Designing a minibinder for a DUF2511 domain protein

The target is a DUF2511 domain-containing protein from the Rhizobium/Agrobacterium group.

Target sequence: MPAALLAAVCMASAADAGPVVPEAGDFRVQAIRKVQGEDNWPFLAEEGFLICAPSLGQKLVYFVPKGADGENEYPVALDSNLMSMAMVNIGRGNAFRPYANFEDLTNRLSPYITMGKRLCDQPAGTVIPESSL

Starting binder sequence: LEKIIKQVADLIYLKKEIEKNLSEEEMKEFLKKYGGEEFKDVKTPKELVKKMSEEMKKFKEEFKK

The two are predicted to dock like this:
């Protein structure tokens, strides 16, 4: 048992709990874009990068808006914990399209938080181009 | 893309520091007291980490007196 497990998981150090702050190679990135007719798109930017990294067993999700000139803008935290998200995003009140209330915002963000957390199930360092299927 | 990843890493650090120092109730009160005005001039996540650490310390001292 020990010899086979040792050989099969010689990179087992990469499977530990991970640091408080992930390394650059721990990130997973997916290009996303608003599709025509999508009413629930939550961001003012119509495209950007969805980013996920594991930290202490949590899957943390961020969206990086792409500006009109194609530049990456200030990252926006996406979190189902609205207080934590509001703290991290303090001063970034113009990242989201208008919403009626916090329930509306949460409902619009939920699919992207779910997508982002599933992105962390990909191998570390994965970058998925738009429309990868 | 490297620059954005470093900025996100700084925000992850910030999230952990906030949760370490403030309860959810304290976060609510912090957001009411320190609305965006104190943070409007912050341009990068690294600057936000520094400023937020300072403001959380002042907030905790005010509430612990």
């Amino acid at each position: 048992m020990p010899a086979a497990l040792l050989a099969a998981v010689c990179m087992a150090s990469a499977a530990d709990a991970g640091p408080v702050v992930p390394e650059a190679g721990d990130f997973r990135v997916q290009a996303i874009r608003k599709v025509q007719g999508e009413d629930n798109w939550p961001f003012l930017a119509e495209e950007g990068f969805l980013i996920c990294a594991p930290s202490l067993g949590q899957k943390l999700v961020y969206f990086v808006p792409k500006g009109a000139d194609g530049e990456n803008e200030y990252p926006v935290a996406l979190d189902s914990n609205l207080m934590s998200m509001a703290m991290v995003n303090i001063g970034r009140g113009n990242a989201f399209r208008p919403y009626a209330n916090f329930e509306d915002l949460t409902n619009r963000l939920s699919p992207y938080i779910t997508m982002g957390k599933r992105l962390c199930d990909q191998p570390a360092g994965t970058v998925i181009p738009e429309s990868s299927l | 893309l490297e620059k954005i990843i470093k900025q996100v890493a700084d925000l992850i650090y910030l999230k952990k520091e906030i949760e370490k120092n403030l309860s959810e109730e304290e976060m609510k009160e912090f957001l009411k007291k320190y609305g965006g005005e104190e943070f409007k001039d912050v341009k990068t996540p690294k600057e936000l980490v520094k400023k937020m650490s300072e403001e959380m310390k002042k907030f905790k001292e005010e509430f612990k007196k």

All structures and binding outcomes described here are computed predictions, not measurements.

What does I5L do in the binder's first helix, where I5 rests against the target's A24 and F27? The change is predicted to be neutral, and the starting sequence remains the working design. Leucine keeps those contacts and also reaches the target's V29 and I51. This hydrophobic patch seems to accept either shape, and touching more residues does not by itself bring a gain.

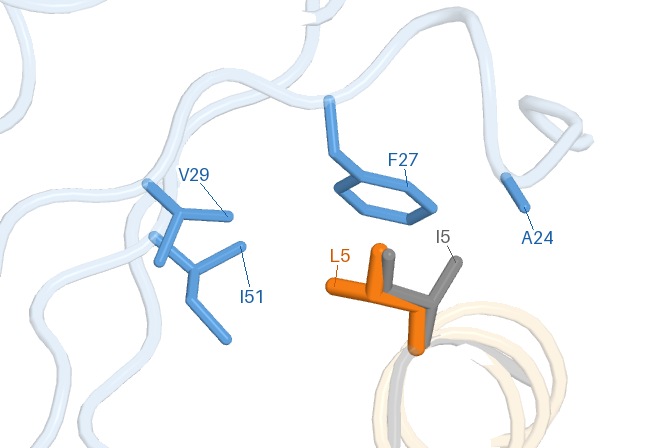
I5L beside target residues A24, F27, V29 and I51, with the old side chain in gray, the new one in orange and the target's residues in blue. The close-ups each come from a single predicted structure, whose polar contacts are dashed; the discussion ignores those that don't recur across predictions.

What about L1M at the binder's N-terminus, where L1 only grazes the target's V29? This variant ranks better and becomes the working design. Methionine settles against V29, probably because its longer, flexible side chain spans a gap that branched leucine cannot.

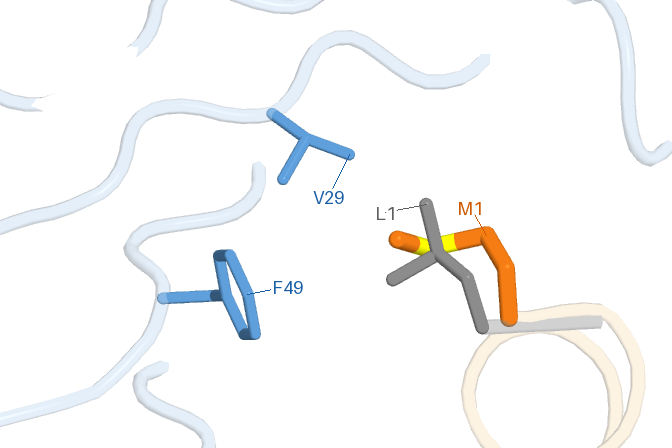
L1M with the target's V29 and F49.

How does V8F fare, given that V8 in the first helix sits among the target's F27, Y62 and P75? It is predicted to be severely damaging and is dropped. The binder can no longer be placed on the target with confidence, so there are no new contacts to read. A likely explanation is that the surrounding rings leave room for valine but not for phenylalanine.

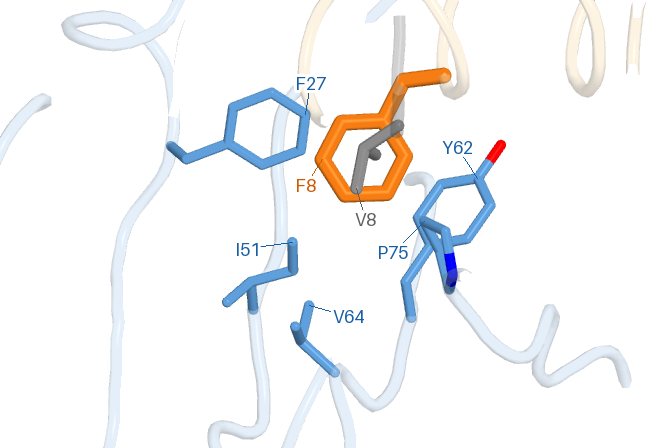
V8F with the target's F27, I51, Y62, V64 and P75.

What happens with I12V/T44I? I12, in the first helix, contacts the target's P22, F27, L60 and Y62, while the binder's loop residue T44 just brushes the target's Y74. The pair is predicted to be tolerated, without a gain, and is not kept. The shorter V12 loses F27 but holds the rest, and I44 remains at the fringe of Y74. Enough packing apparently survives at position 12.

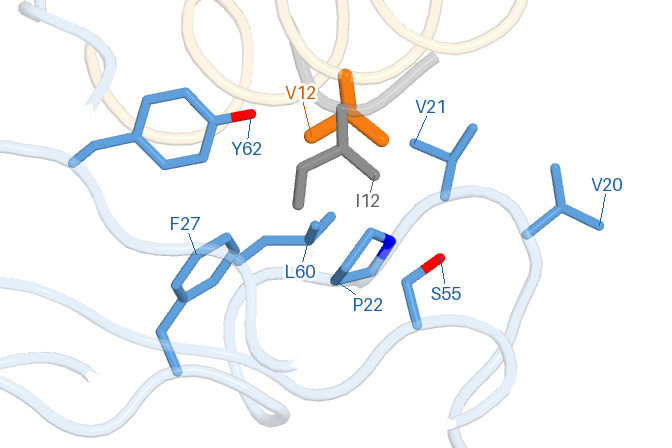
I12V with nearby target residues, including P22, F27, L60 and Y62.

What does V8W/I12L do? The binder's V8 and I12 lie a helical turn apart and share the target's F27 and Y62. The calculation strongly disfavors this variant, and it is discarded. No reliable binding arrangement emerges. Tryptophan is the natural suspect after V8F, although the effect of I12L cannot be separated out.

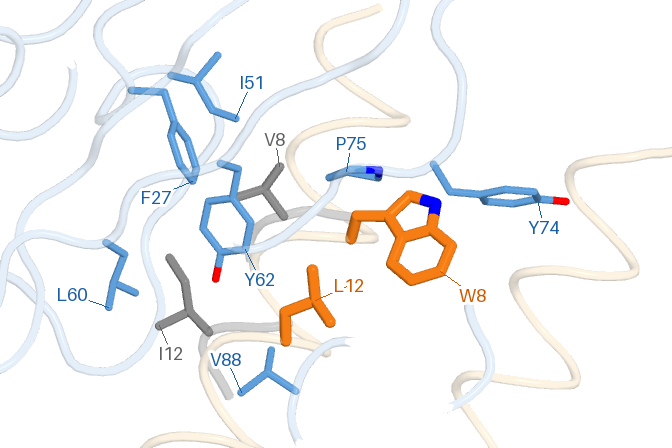
V8W/I12L with target residues including F27, I51, L60, Y62 and P75.

How does K15D/I18Y/M52L compare? In the first helix, K15 forms a salt bridge with the target's D79, hydrogen bonds to S84 and lies along L60 and V88. The binder's I18 contacts the target's M87 and V88, and M52 in its third helix also meets M87. The variant ranks worse and is set aside. D15 retains only V88, Y18 touches M87 and hydrogen bonds to its backbone, and L52 shifts to the target's I90. Replacing D79's positive partner with another negative charge is a plausible cost, though the other changes may contribute.

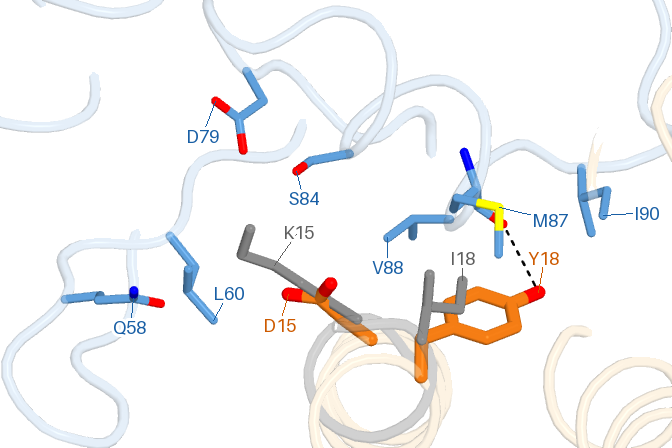
K15D/I18Y with target residues including L60, D79, S84, M87 and V88.

What follows from K16A/F39D/T44I? K16, in the first helix, skims the target's V20 and L56, while in the binder's loop F39 leans on the target's I90 and T44 grazes Y74. The combination is predicted to be highly deleterious and is not adopted. A16 and I44 make no lasting contact, and D39 trades the I90 packing for a backbone-to-backbone hydrogen bond with the target's G91. Since T44I is tolerated alongside I12V, suspicion falls on the other changes, particularly the charge introduced near hydrophobic I90.

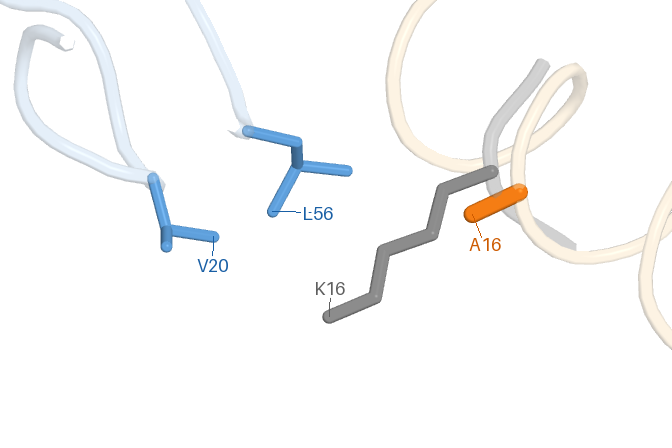
K16A with the target's V20 and L56.

Does T44L alone matter, with the binder's threonine at the edge of the target's Y74? It ranks about level with the working design, which stays as it is. Leucine makes the same glancing contact, suggesting that this position is too peripheral for a hydrophobic side chain to add much.

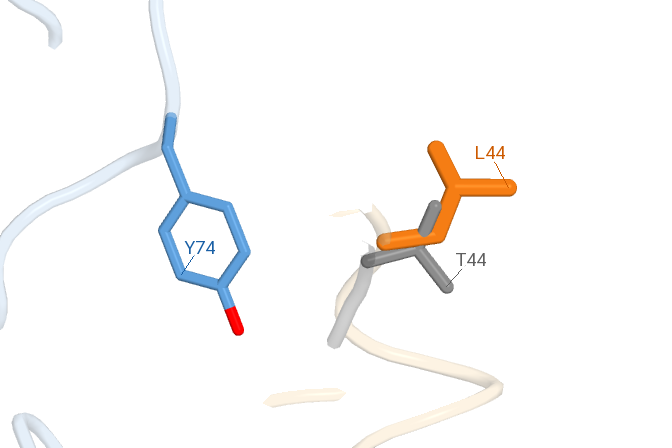
T44L with the target's Y74.

What is the effect of M1V/F39V, where the binder's M1 rests on the target's V29 and F39 on the target's I90? The variant is disfavored by the calculation and left behind. V1 hardly reaches V29, while V39 still contacts I90. This fits the idea that position 1 needs reach, but losing the aromatic ring at position 39 could matter too.

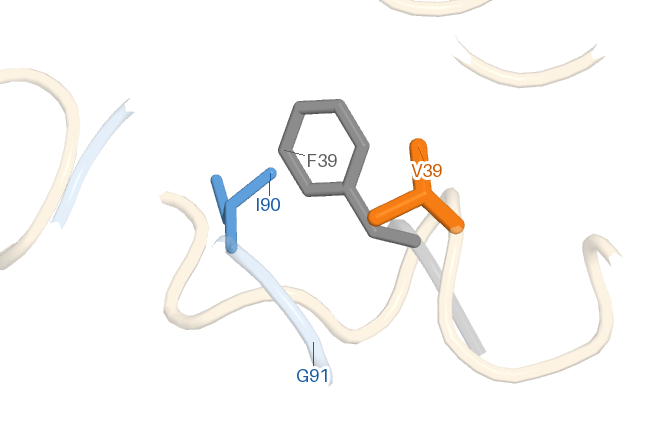
F39V with the target's I90 and G91.

How about L14F/K15R in the first helix? L14 touches the target's V88, as does K15, which also engages the target's L60, D79 and S84. The pair ranks worse, so the working design stands. F14 extends to the target's I90, and R15 keeps the salt bridge and packing but loses the S84 hydrogen bond. Meanwhile the binder's L11 comes off V88 and its L48 off I90, so the bulkier residues may be displacing their neighbors.

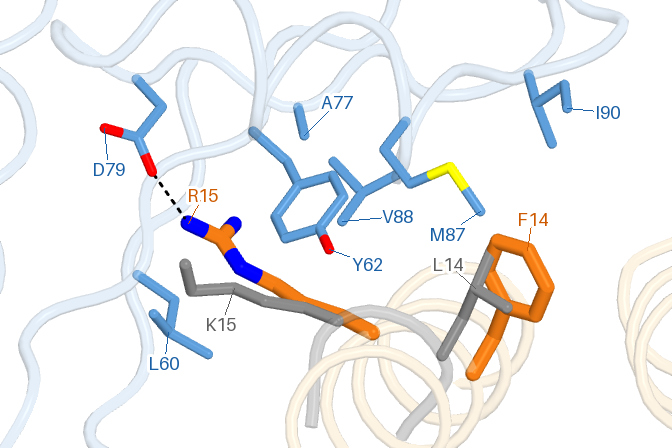
L14F/K15R with target residues including L60, D79, V88 and I90.

What does L11I do, where the first helix's L11 nestles against the target's Y62, P75 and V88? The change is predicted to be deleterious and is not kept. I11 holds Y62 and P75 but exchanges V88 for the target's Y74, and the binder's K15 and L48 lose contacts too. Because leucine and isoleucine are the same size, shape is the likely cause: branching next to the backbone directs the bulk elsewhere.

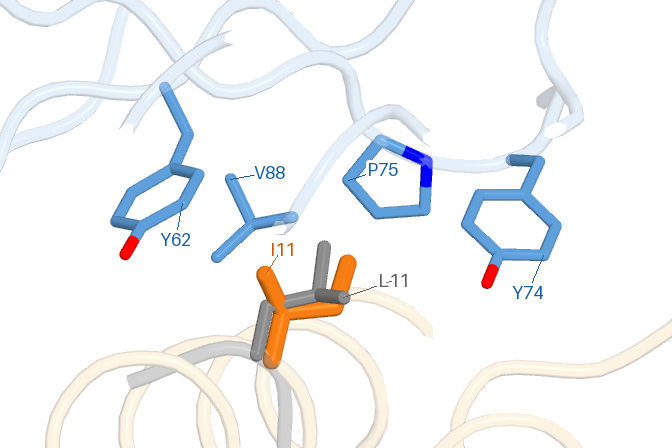
L11I with the target's Y62, Y74, P75 and V88.

Where does I12V/K15R/F30L land? The binder's I12 covers the target's P22, F27, L60 and Y62, K15 pairs with the target's D79 and S84, and F30 in the second helix touches the target's M87. The calculation disfavors this set, and it is dropped. V12 keeps only L60 and Y62, R15 again retains the salt bridge without the S84 bond, and L30 still meets M87. Both arginine variants rank worse, hinting that lysine fits better, though neither tests K15R alone.

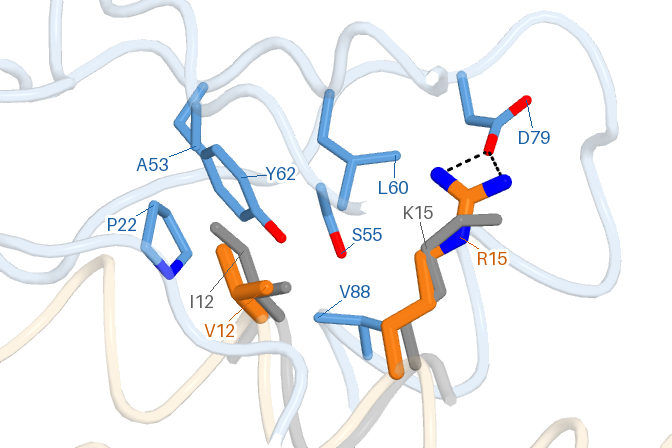
I12V/K15R with target residues including P22, L60, Y62, D79 and V88.

What comes of V8L/K15F/I18A? Along the first helix, V8 faces the target's F27, Y62 and P75, K15 bridges to its D79, and I18 lies on its M87 and V88. The variant ranks far worse and is discarded. Its placement on the target is too uncertain to give contacts. Crowding at position 8, removal of the salt bridge and reduced packing at position 18 are all possible causes.

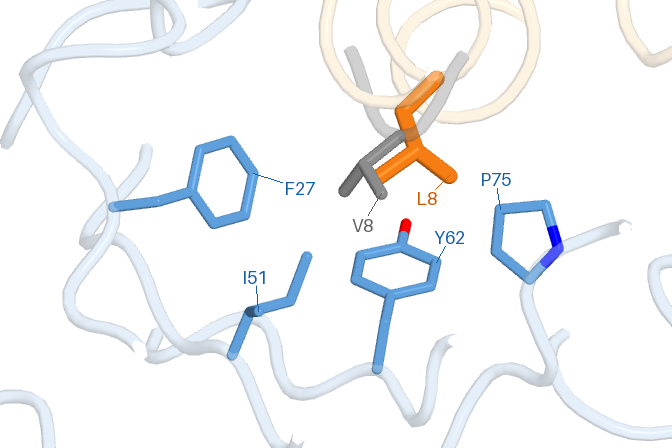
V8L with the target's F27, I51, Y62 and P75.

How does K16I/G35N fare? The binder's K16 makes only slight contact with the target's V20 and L56, and its loop residue G35 has no stable contact. The pair is predicted to be beneficial and joins M1 in the working design. I16 now packs against V20 and L56, while N35 makes no steady contact. A nonpolar side chain plausibly suits that hydrophobic patch better than lysine, although N35 could act indirectly through the loop. Elsewhere, the binder's V42 gains a backbone hydrogen bond to the target's R92, and K15 loses its bond to the target's S84, which therefore seems dispensable.

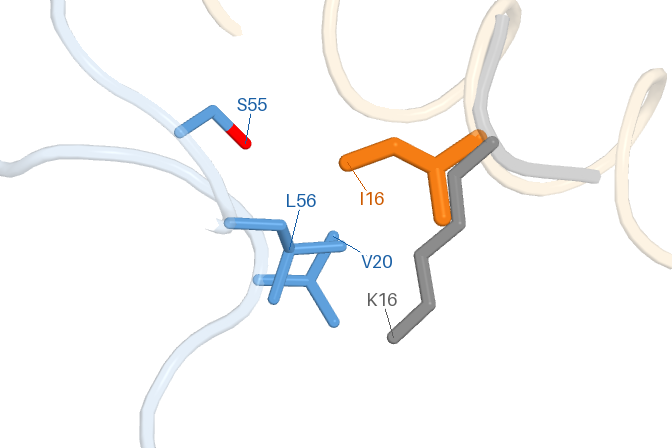
K16I with the target's V20, S55 and L56.

What happens with E24M/K43F/P45M? E24 in the second helix lies against the target's M83, the binder's loop residue K43 skims the target's Y74 and R92, and P45 in the third helix rests on Y74. The set is predicted to be very damaging and is not carried forward. M24 keeps M83 and adds the target's N81, F43 makes no steady contact, and M45 stays on Y74. Farther away, the binder's M1 loses the target's V29 and F49. The local contacts do not explain so large a drop, though removing a proline at the start of a helix might alter the binder's shape.

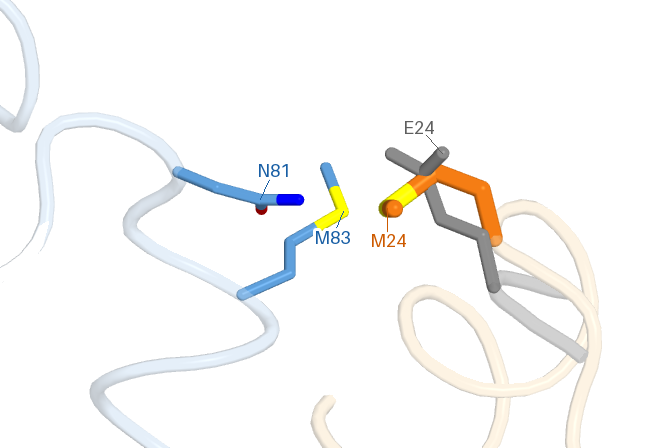
E24M with the target's N81 and M83.

What does E2K/I5L/F39Y do? The binder's E2, in the first helix, has no lasting contact, I5 sits on the target's A24 and F27, and F39 leans on the target's I90. The variant is predicted to be advantageous and becomes the working design. K2 still has no steady partner, L5 adds the target's I51, and Y39 keeps an aromatic ring against I90. Since I5L alone is neutral in the starting design, the gain may come from the other changes or from the combination, and the contacts do not settle which.

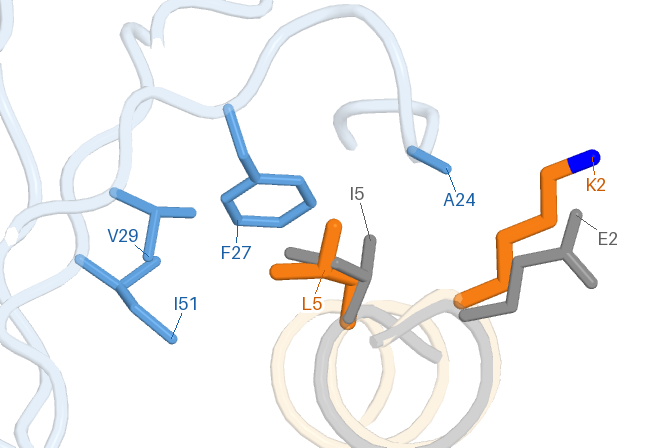
E2K/I5L with the target's A24, F27, V29 and I51.

This working design is the best overall. It carries L1M/E2K/I5L/K16I/G35N/F39Y, ranks far better than the start, and has a confidently predicted interface.

Final binder sequence: MKKILKQVADLIYLKIEIEKNLSEEEMKEFLKKYNGEEYKDVKTPKELVKKMSEEMKKFKEEFKK

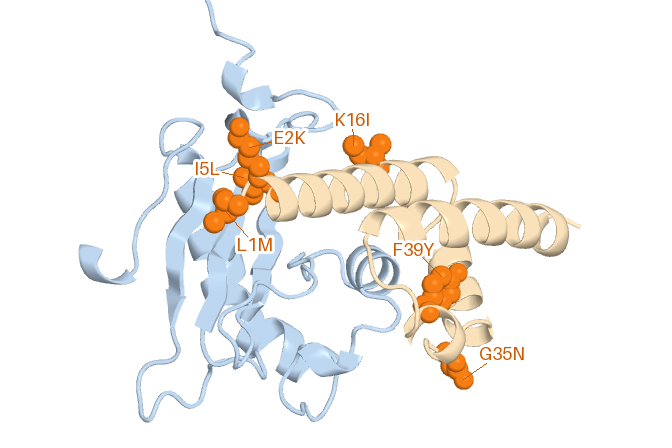
The whole final complex, with the target in pale blue, the binder in pale orange and the side chains that differ from the start as orange spheres.

Against this target, the predictions favor a first helix with a closely fitted hydrophobic face. At its center, the binder's V8, L11 and I12 cover the target surface around F27, L60, Y62 and P75. Position 8 does best as a small valine, since every variant with a larger residue there ranks far worse. Position 11 prefers leucine to isoleucine, whereas position 5 accepts either. Toward the edges, the favored design has a flexible methionine at position 1 reaching the target's V29, and a nonpolar isoleucine at position 16 against the target's V20 and L56. Lysine at position 15 supplies the salt bridge to the target's D79, and every variant replacing it is disfavored, though always alongside other changes.

The target's M83, M87, V88 and I90 form another hydrophobic patch, covered by the binder's I18, M27, F30, L31 and M52 and an aromatic residue at position 39, while the binder's P45 rests on the target's Y74. The predictions argue most directly against bulk at position 8 and isoleucine at position 11. More tentatively, they disfavor acidic residues at positions 15 and 39, and they give no reason to make position 44 hydrophobic.